Target, a transporter associated domain-containing protein from Micromonosporaceae (possibly one domain of it): MVRETDGALLLPGDFPLHDLPDVGVRLTFPLPRDYTTVAGLVLAGLGRLPTGPGDTVRLPGLTVEVVEVADRAVRRVRLRGPAAQC

Starting binder, a nanobody: EVQLVESGGGLVQAGGSLRLSCAASGFSISDYYLYWYRQAPGKEREWVAAIPSERLILYADSVKGRFTISRDNSKNTVYLQMNSLKPEDTAVYYCNVISKTRGLDYDEYWGQGTQVTVSS

Backbone model:
Amino acid sequence: MVRETDGALLLPGDFPLHDLPDVGVRLTFPLPRDYTTVAGLVLAGLGRLPTGPGDTVRLPGLTVEVVEVADRAVRRVRLRGPAAQC
Amino acid sequence: EVQLVESGGGLVQAGGSLRLSCAASGFSISDYYLYWYRQAPGKEREWVAAIPSERLILYADSVKGRFTISRDNSKNTVYLQMNSLKPEDTAVYYCNVISKTRGLDYDEYWGQGTQVTVSS
């Protein structure tokens, strides 16, 4: 977990959604039970496979930007917005 | 010219139902993230429901199970079906759309709002 200078939070794609409170992320919506990782939530929000860095999902209180894709998997993301502030 | 026009608000008794519509013109809603917000007098605007994709539909805890967001691309319209209404649902309801883009640049549009008043 890395907090960037503009306040964005950098996470690995396999970061467990249930662990988000441990890094100060508080979602304003209940999680659908079908998704367990940040990458899974991103793919659901995109509604498609990732095309590369810069793909962005806008969720209530949270913007998730894809930073790294490898082997068609989301490897790293950047979180922004009120939900991602400590 | 881009426009979002909400309709379907009004006065309703507690326990009743209303269906809000948000008709879009000047763009296709299929290219946008779709949201409903509401704002009660003296309070901050709060998020109610969203459709980020066909695979992900989200609701605020306060409305889950009572409200249903949907869309009809052929009519370029977003809906909010509100059932089991409570006085605390009284607010101006706004539809909001945000373009699906790469990076942090985006277009965002808001409607003028429609009043919903729930009496006890």
């Amino acid at each position: 977990m890395v907090r960037e200078t503009d306040g964005a939070l950098l996470l690995p794609g396999d970061f467990p959604l249930h662990d988000l409170p441990d890094v100060g992320v508080r979602l304003t919506f209940p999680l659908p039970r079908d998704y367990t990782t940040v990458a899974g939530l991103v793919l659901a929000g995109l509604g498609r496979l990732p095309t590369g860095p810069g793909d962005t999902v806008r969720l209530p209180g949270l913007t998730v930007e894809v930073v790294e894709v490898a082997d068609r998997a989301v490897r790293r993301v950047r979180l922004r917005g009120p939900a991602a502030q400590c | 010219e881009v426009q979002l026009v909400e309709s379907g608000g009004g006065l309703v008794q507690a326990g009743g139902s209303l269906r809000l519509s948000c008709a879009a013109s000047g763009f296709s809603i299929s290219d946008y993230y779709l949201y409903w917000y509401r704002q009660a007098p003296g309070k901050e605007r709060e998020w109610v429901a969203a459709i980020p994709s066909e695979r992900l539909i989200l609701y605020a805890d306060s409305v889950k199970g009572r409200f249903t967001i949907s869309r009809d691309n052929s009519k370029n319209t977003v809906y909010l079906q509100m059932n089991s209404l409570k006085p605390e649902d009284t607010a101006v309801y706004y539809c909001n759309v945000i373009s699906k883009t790469r990076g942090l640049d985006y277009d965002e549009y808001w409607g003028q709002g429609t009043q919903v008043t729930v009496s006890s």

Numbering runs sequentially along each chain, not by an antibody scheme. The site on the target spans a loop (Phe29 to Pro32), a helix and the turn after it (Leu41 to Arg48), and a strand (Gly54 to Leu59) leading to Pro60. The binder's CDR2 faces the loop and helix, while CDR1 and CDR3 lie along the strand. All structures and binding effects here are computed, not measured. Each variant is built on the template, meaning the best design so far.

## Variant 1

The predicted grip of the Tyr35Trp, Leu56Tyr, Arg102Lys variant on the target loosens sharply. In the template, binder Tyr35 hydrogen-bonds to the target's Arg58 backbone, Leu56 rests against the loop and helix, and Arg102 forms a salt bridge with target Asp55. The variant cannot be placed reliably, so contacts do not identify the harmful swap.

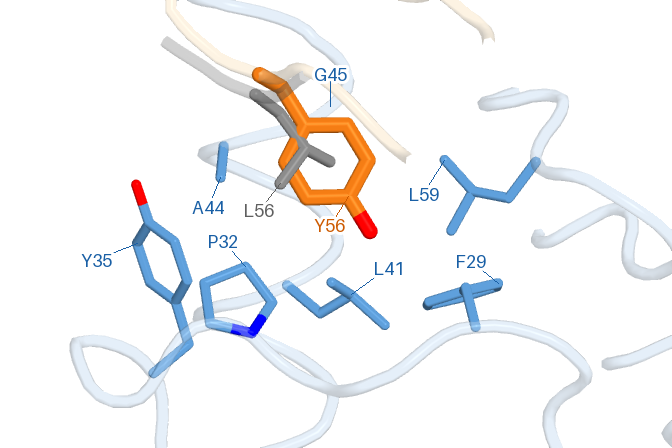
Leu56Tyr overlaid on the template's pose, with the old side chain gray, the new one orange, and target residues including Pro32, Leu41 and Ala44 blue. In every panel, a dashed line is a polar contact in that particular model; a bond that most other predictions lack is treated as absent in the text.

## Variant 2

Leu56Tyr with Thr101Ile and Tyr106Trp is predicted to strongly disfavor complex formation. Beforehand, Thr101 only grazes target Thr56, and Tyr106 leans on target Arg58. No dependable complex emerges afterwards. Both variants so far contain Leu56Tyr, but neither tests it alone.

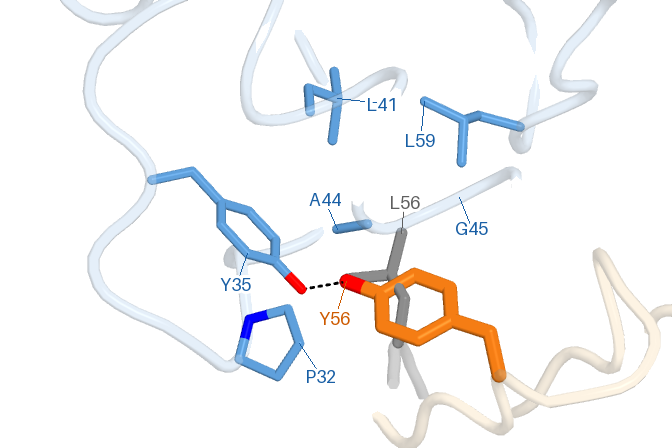
Leu56Tyr beside target Pro32, Leu41, Ala44 and Leu59.

## Variant 3

Under Tyr35Trp, Pro52Ile and Leu56Tyr, the modelled affinity moves upward. Trp35 gives up the hydrogen bond to target Arg58 but covers Leu59 as well as Pro60. Ile52 keeps the contact with target Leu59 and adds Gly45. Tyr56 retains leucine's contacts, reaches target Leu59 and hydrogen-bonds to the Pro30 backbone.

All three now meet Leu59, suggesting better burial of this hydrophobic patch. Trp35 and Tyr56 are evidently acceptable in this combination, and the variant becomes the template.

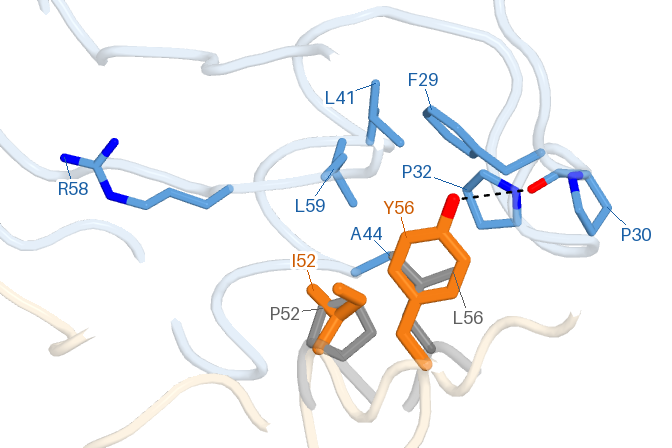
Leu56Tyr and Pro52Ile with target Pro30, Pro32, Leu41 and Leu59.

## Variant 4

Predicted affinity for the Tyr106Ile variant goes up. Tyrosine lies against target Arg58, whereas isoleucine makes no lasting contact. Elsewhere, binder Lys100 gains hydrogen bonds to the backbone of target Leu46 and Thr56, while Arg102 and Gly103 lose theirs to target Pro53 and Gly54. The benefit seems indirect, perhaps from CDR3 settling differently. Ile106 is carried forward.

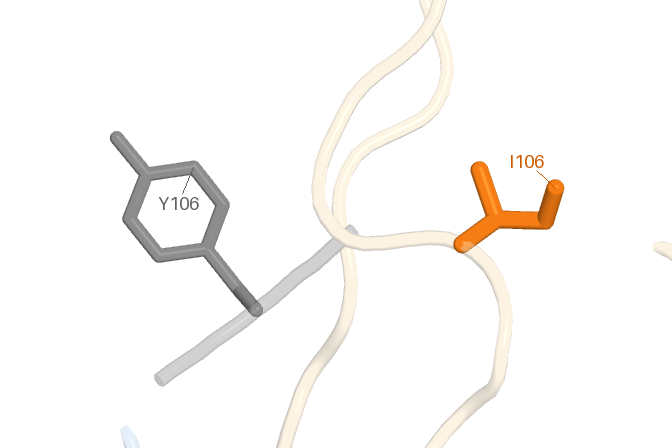
Tyr106Ile, with the old binder overlaid on the new pose and no target residue near enough to draw.

## Variant 5

For Tyr33Phe, Ile98Gln and Lys100Asn, the computed binding verdict is strongly unfavorable. Phe33 lacks the hydroxyl for bonding to the target's Thr56 backbone, Gln98 only skims target Arg58 where isoleucine packed, and Asn100 loses both of lysine's hydrogen bonds. The binder shifts, plausibly because several ties to the strand weaken at once.

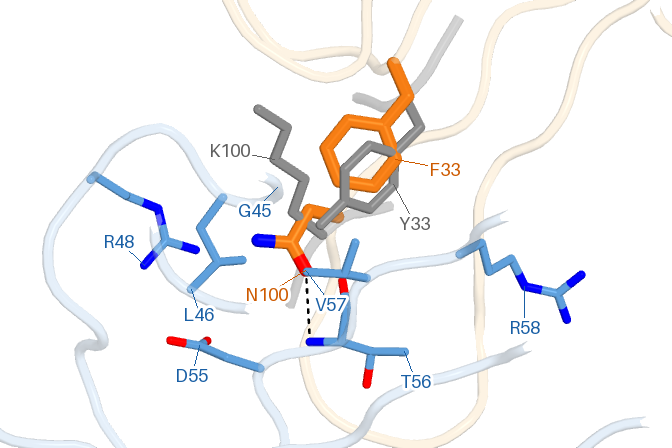
Tyr33Phe and Lys100Asn near target Leu46, Thr56, Val57 and Arg58.

## Variant 6

The modelled grip of the Ser53Gly, Tyr56Leu, Lys100Arg variant loosens greatly. Each swap removes a hydrogen bond to the target backbone: Gly53 to Ala44, Leu56 to Pro30 and Arg100 to Thr56, although arginine still reaches Leu46. The binder moves, and its Tyr33 also lets go of target Thr56. These bonds may together set its position.

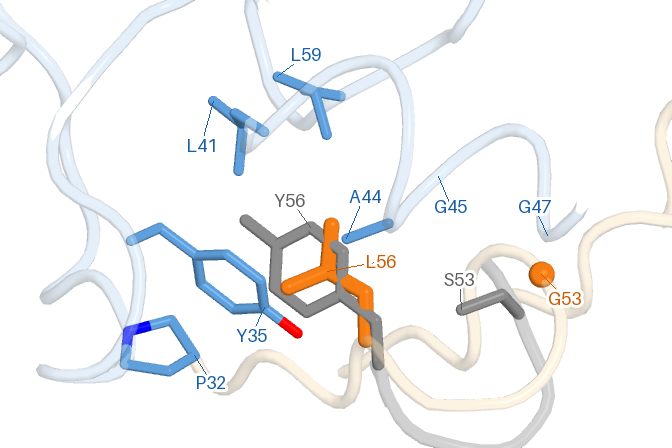
Tyr56Leu and Ser53Gly with target Pro32, Leu41, Ala44 and Gly45.

## Variant 7

Arg102Lys is expected to leave complex formation essentially unaffected. In the current template, Arg102 touches target Gly54 and pairs with Glu65, and lysine keeps only the first contact. That salt bridge appears to be worth little, as is common for charge pairs exposed to water. The template keeps arginine.

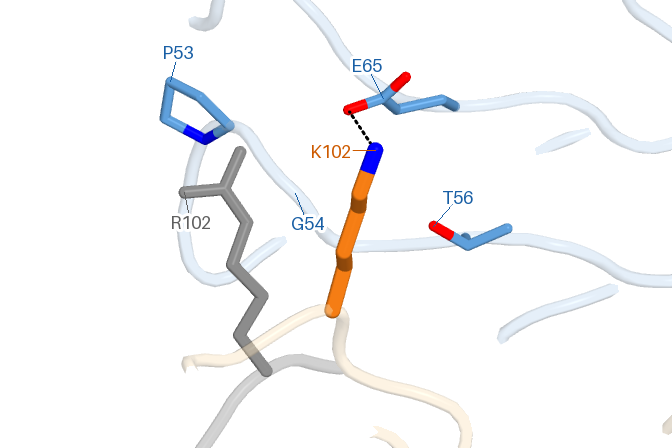
Arg102Lys near target Gly54 and Glu65.

## Variant 8

Under Tyr33Asp, Ile98Ala and Ser99Trp, predicted affinity moves steeply downward. Asp33 loses tyrosine's hold on target Thr56 through Arg58, Ala98 scarcely reaches Arg58, and Trp99 finds no stable partner despite its size. The binder slides, and Lys100 loses its hydrogen bonds. Shorter side chains at 33 and 98 probably leave the strand poorly covered.

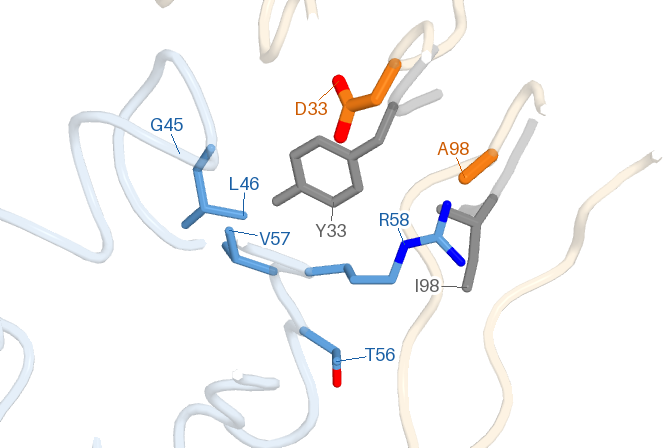
Tyr33Asp and Ile98Ala with target Thr56, Val57 and Arg58.

## Variant 9

Predicted affinity for the Trp35Tyr, Tyr56Leu, Lys100Arg variant goes down. Binder Tyr35 recovers its bond to the target's Arg58 backbone, but neither it nor Leu56 touches target Leu59, and the Pro30 bond is gone. In the shifted pose, Arg100 bonds to target Gly45 and Leu46 but not Thr56. The added bonds apparently fail to repay these losses.

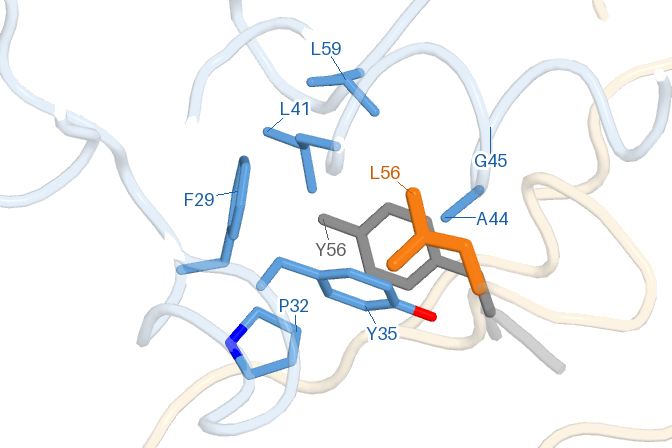
Tyr56Leu among target Pro32, Leu41, Ala44 and Leu59.

## Variant 10

For Trp35Ile alone, the predicted verdict is strongly unfavorable. Tryptophan spans target Arg58, Leu59 and Pro60, and with isoleucine the binder has no convincing placement. Hydrophobicity alone seems insufficient here. Both tyrosine and tryptophan can support a complex, which suggests a need for a broad, flat ring.

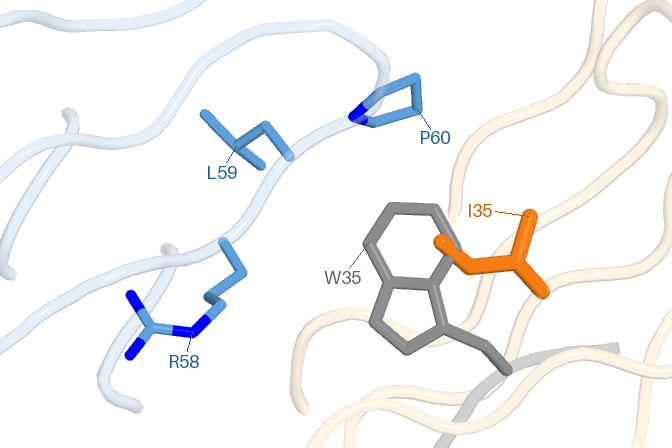
Trp35Ile beside target Arg58, Leu59 and Pro60.

## Variant 11

The computed grip of the Tyr33Phe, Ile52Leu, Lys100Tyr variant loosens severely. The swaps remove the hydroxyl facing target Thr56, reshape the side chain against Gly45 and Leu59, and put a ring where lysine reaches the Leu46 backbone. Lost hydrogen bonds are a plausible cause, but the resulting pose is too uncertain to tell.

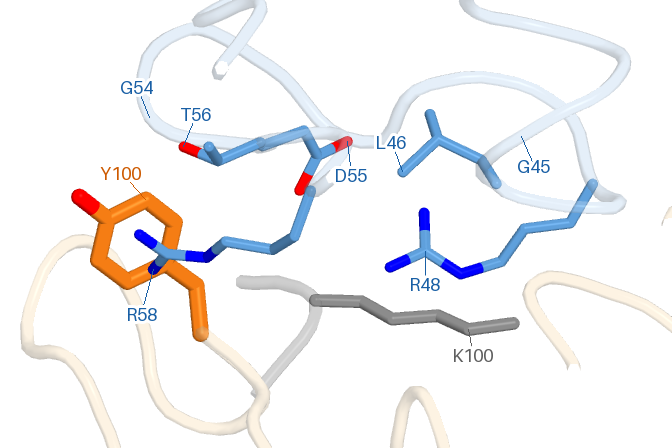
Lys100Tyr overlaid on the template's pose, near target Gly45, Leu46 and Thr56.

## Variant 12

Ile52Met with Leu58Trp and Thr101Glu is predicted to weigh heavily against complex formation. In the template, Ile52 meets target Gly45 and Leu59, Leu58 fits against target Phe29, Pro30 and Pro60, and Thr101 hydrogen-bonds to target Asp55. Tryptophan may crowd its neighbors and glutamate may repel Asp55, though no trustworthy structure supports either idea.

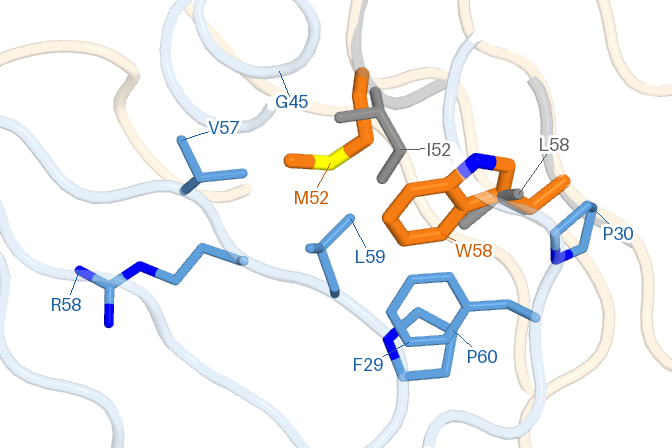
Leu58Trp and Ile52Met overlaid on the template's pose, with target Phe29, Pro30, Leu59 and Pro60.

## Variant 13

Under Trp35Tyr, Ile52Phe and Leu58Tyr, expected affinity moves far downward. The three template residues cover the target's hydrophobic surface around Phe29, Leu59 and Pro60. Rigid rings at 52 and 58 may fit there less well than branched aliphatic chains, but the variant settles into no clear binding arrangement.

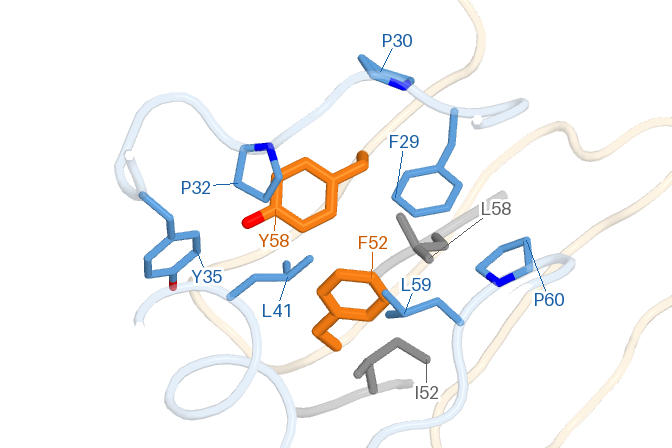
Ile52Phe and Leu58Tyr with target Phe29, Pro30, Leu59 and Pro60.

## Variant 14

Predicted affinity for the Ile52Leu, Ile98Trp, Arg102Asn variant goes down sharply. Leu52 keeps target Leu59 but loses Gly45, and Trp98 lies on target Arg58 as isoleucine does. Asn102 trades the salt bridge with target Glu65 for a bond to the Gly54 backbone, while binder Glu108 gains a salt bridge to Arg58. These modest changes do not explain so large a drop.

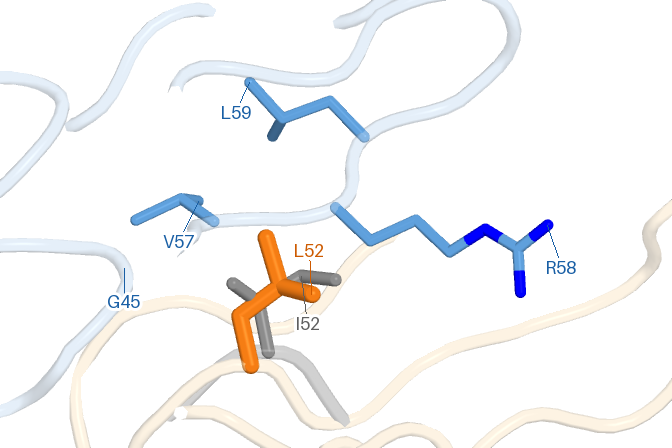
Ile52Leu near target Gly45 and Leu59.

## Variant 15

Looking at Tyr33Gln, Thr101Lys and Asp107Gln, the computed binding verdict is favorable. Gln33 stays against target Val57 and Arg58 and bonds to the backbone of Arg58 instead of Thr56. Lys101 loses threonine's bond to target Asp55, and Gln107 drops an already faint contact with Arg58.

Meanwhile, binder Lys100 adds a bond to the target's Gly45 backbone, and binder Glu108 pairs with Arg58. The gain may lie partly in these neighbors, and no single swap can claim it. All three enter the template.

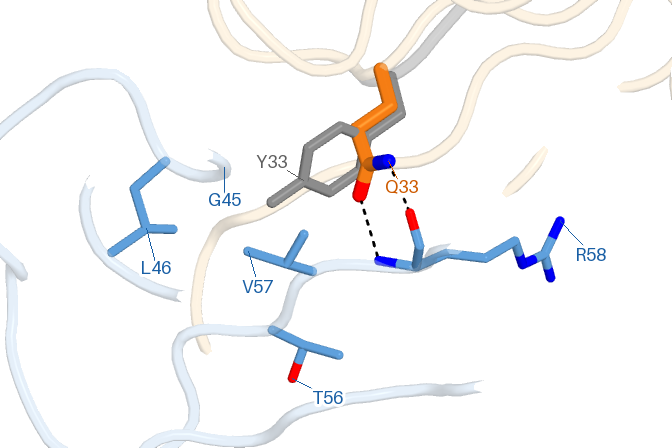
Tyr33Gln alongside target Thr56, Val57 and Arg58.

## Variant 16

The predicted grip of the Tyr56Arg, Leu58Glu, Lys101Asn variant loosens drastically. Lys101 hardly engages the target, but Tyr56 and Leu58 cover its nonpolar Phe29, Pro32, Leu41 and Pro60. Burying charges there should be costly, although this remains an inference because no reliable pose results.

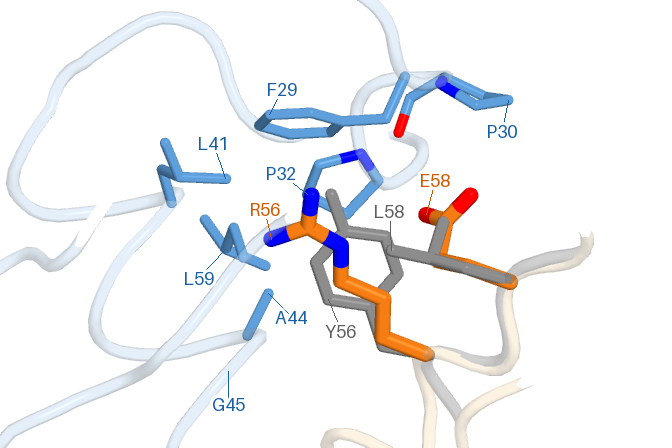
Tyr56Arg and Leu58Glu overlaid on the template's pose, near target Phe29, Pro32, Leu41 and Leu59.

## Variant 17

Gln33Tyr with Tyr56Leu and Lys100Ala is expected to strongly disfavor complex formation. Tyr33 bonds to the backbone of target Thr56 and Arg58, but Leu56 loses target Pro30, Pro32 and Leu59, and Ala100 keeps none of lysine's contacts. The binder shifts and its Glu108 salt bridge breaks. The losses at 56 and 100 probably outweigh the extra bond at 33.

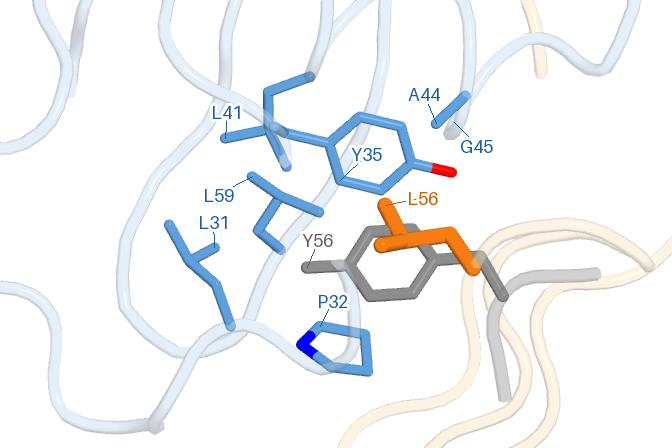
Tyr56Leu with target Pro32, Leu41, Ala44 and Gly45.

## The resulting design

The overall best is variant 15: EVQLVESGGGLVQAGGSLRLSCAASGFSISDYQLWWYRQAPGKEREWVAAIISERYILYADSVKGRFTISRDNSKNTVYLQMNSLKPEDTAVYYCNVISKKRGLDIQEYWGQGTQVTVSS

It carries Tyr33Gln, Tyr35Trp, Pro52Ile, Leu56Tyr, Thr101Lys, Tyr106Ile and Asp107Gln. It is predicted to bind far better than the starting nanobody, and its interface is modelled with confidence.

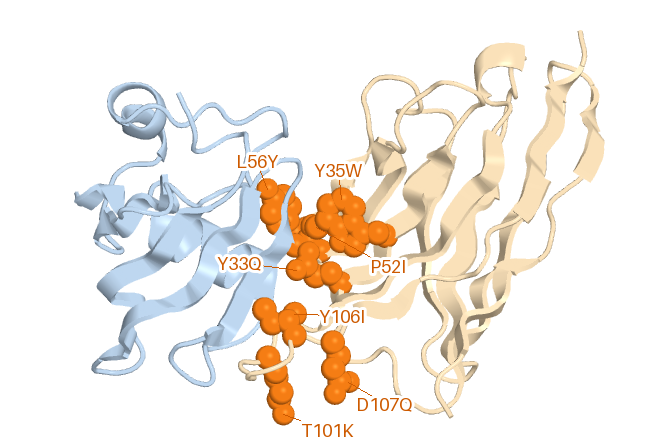
The whole final complex, with the target pale blue, the binder pale orange and side chains that differ from the start as orange spheres.

The predictions favor a binder that covers the hydrophobic surface around target Leu59 and Pro60. That means a broad aromatic at binder position 35, preferably tryptophan, with isoleucine at 52, leucine at 58 and a tyrosine at 56 that both packs and bonds to the target's Pro30 backbone.

They also favor hydrogen bonds to the backbone of the target's helix and strand, from binder Gln33 to Arg58, from Ser53 to Ala44, and from Lys100 to Gly45, Leu46 and Thr56. Binder position 102 accepts lysine or arginine, and 106 does better with isoleucine than tyrosine despite losing direct contact.

Predicted binding suffers in variants with isoleucine at 35, charges at 56 and 58, rings at 52 or 58, phenylalanine or aspartate at 33, or any tested replacement of Lys100. Only the first of these is tested alone, so the rest are cautions drawn from combined swaps.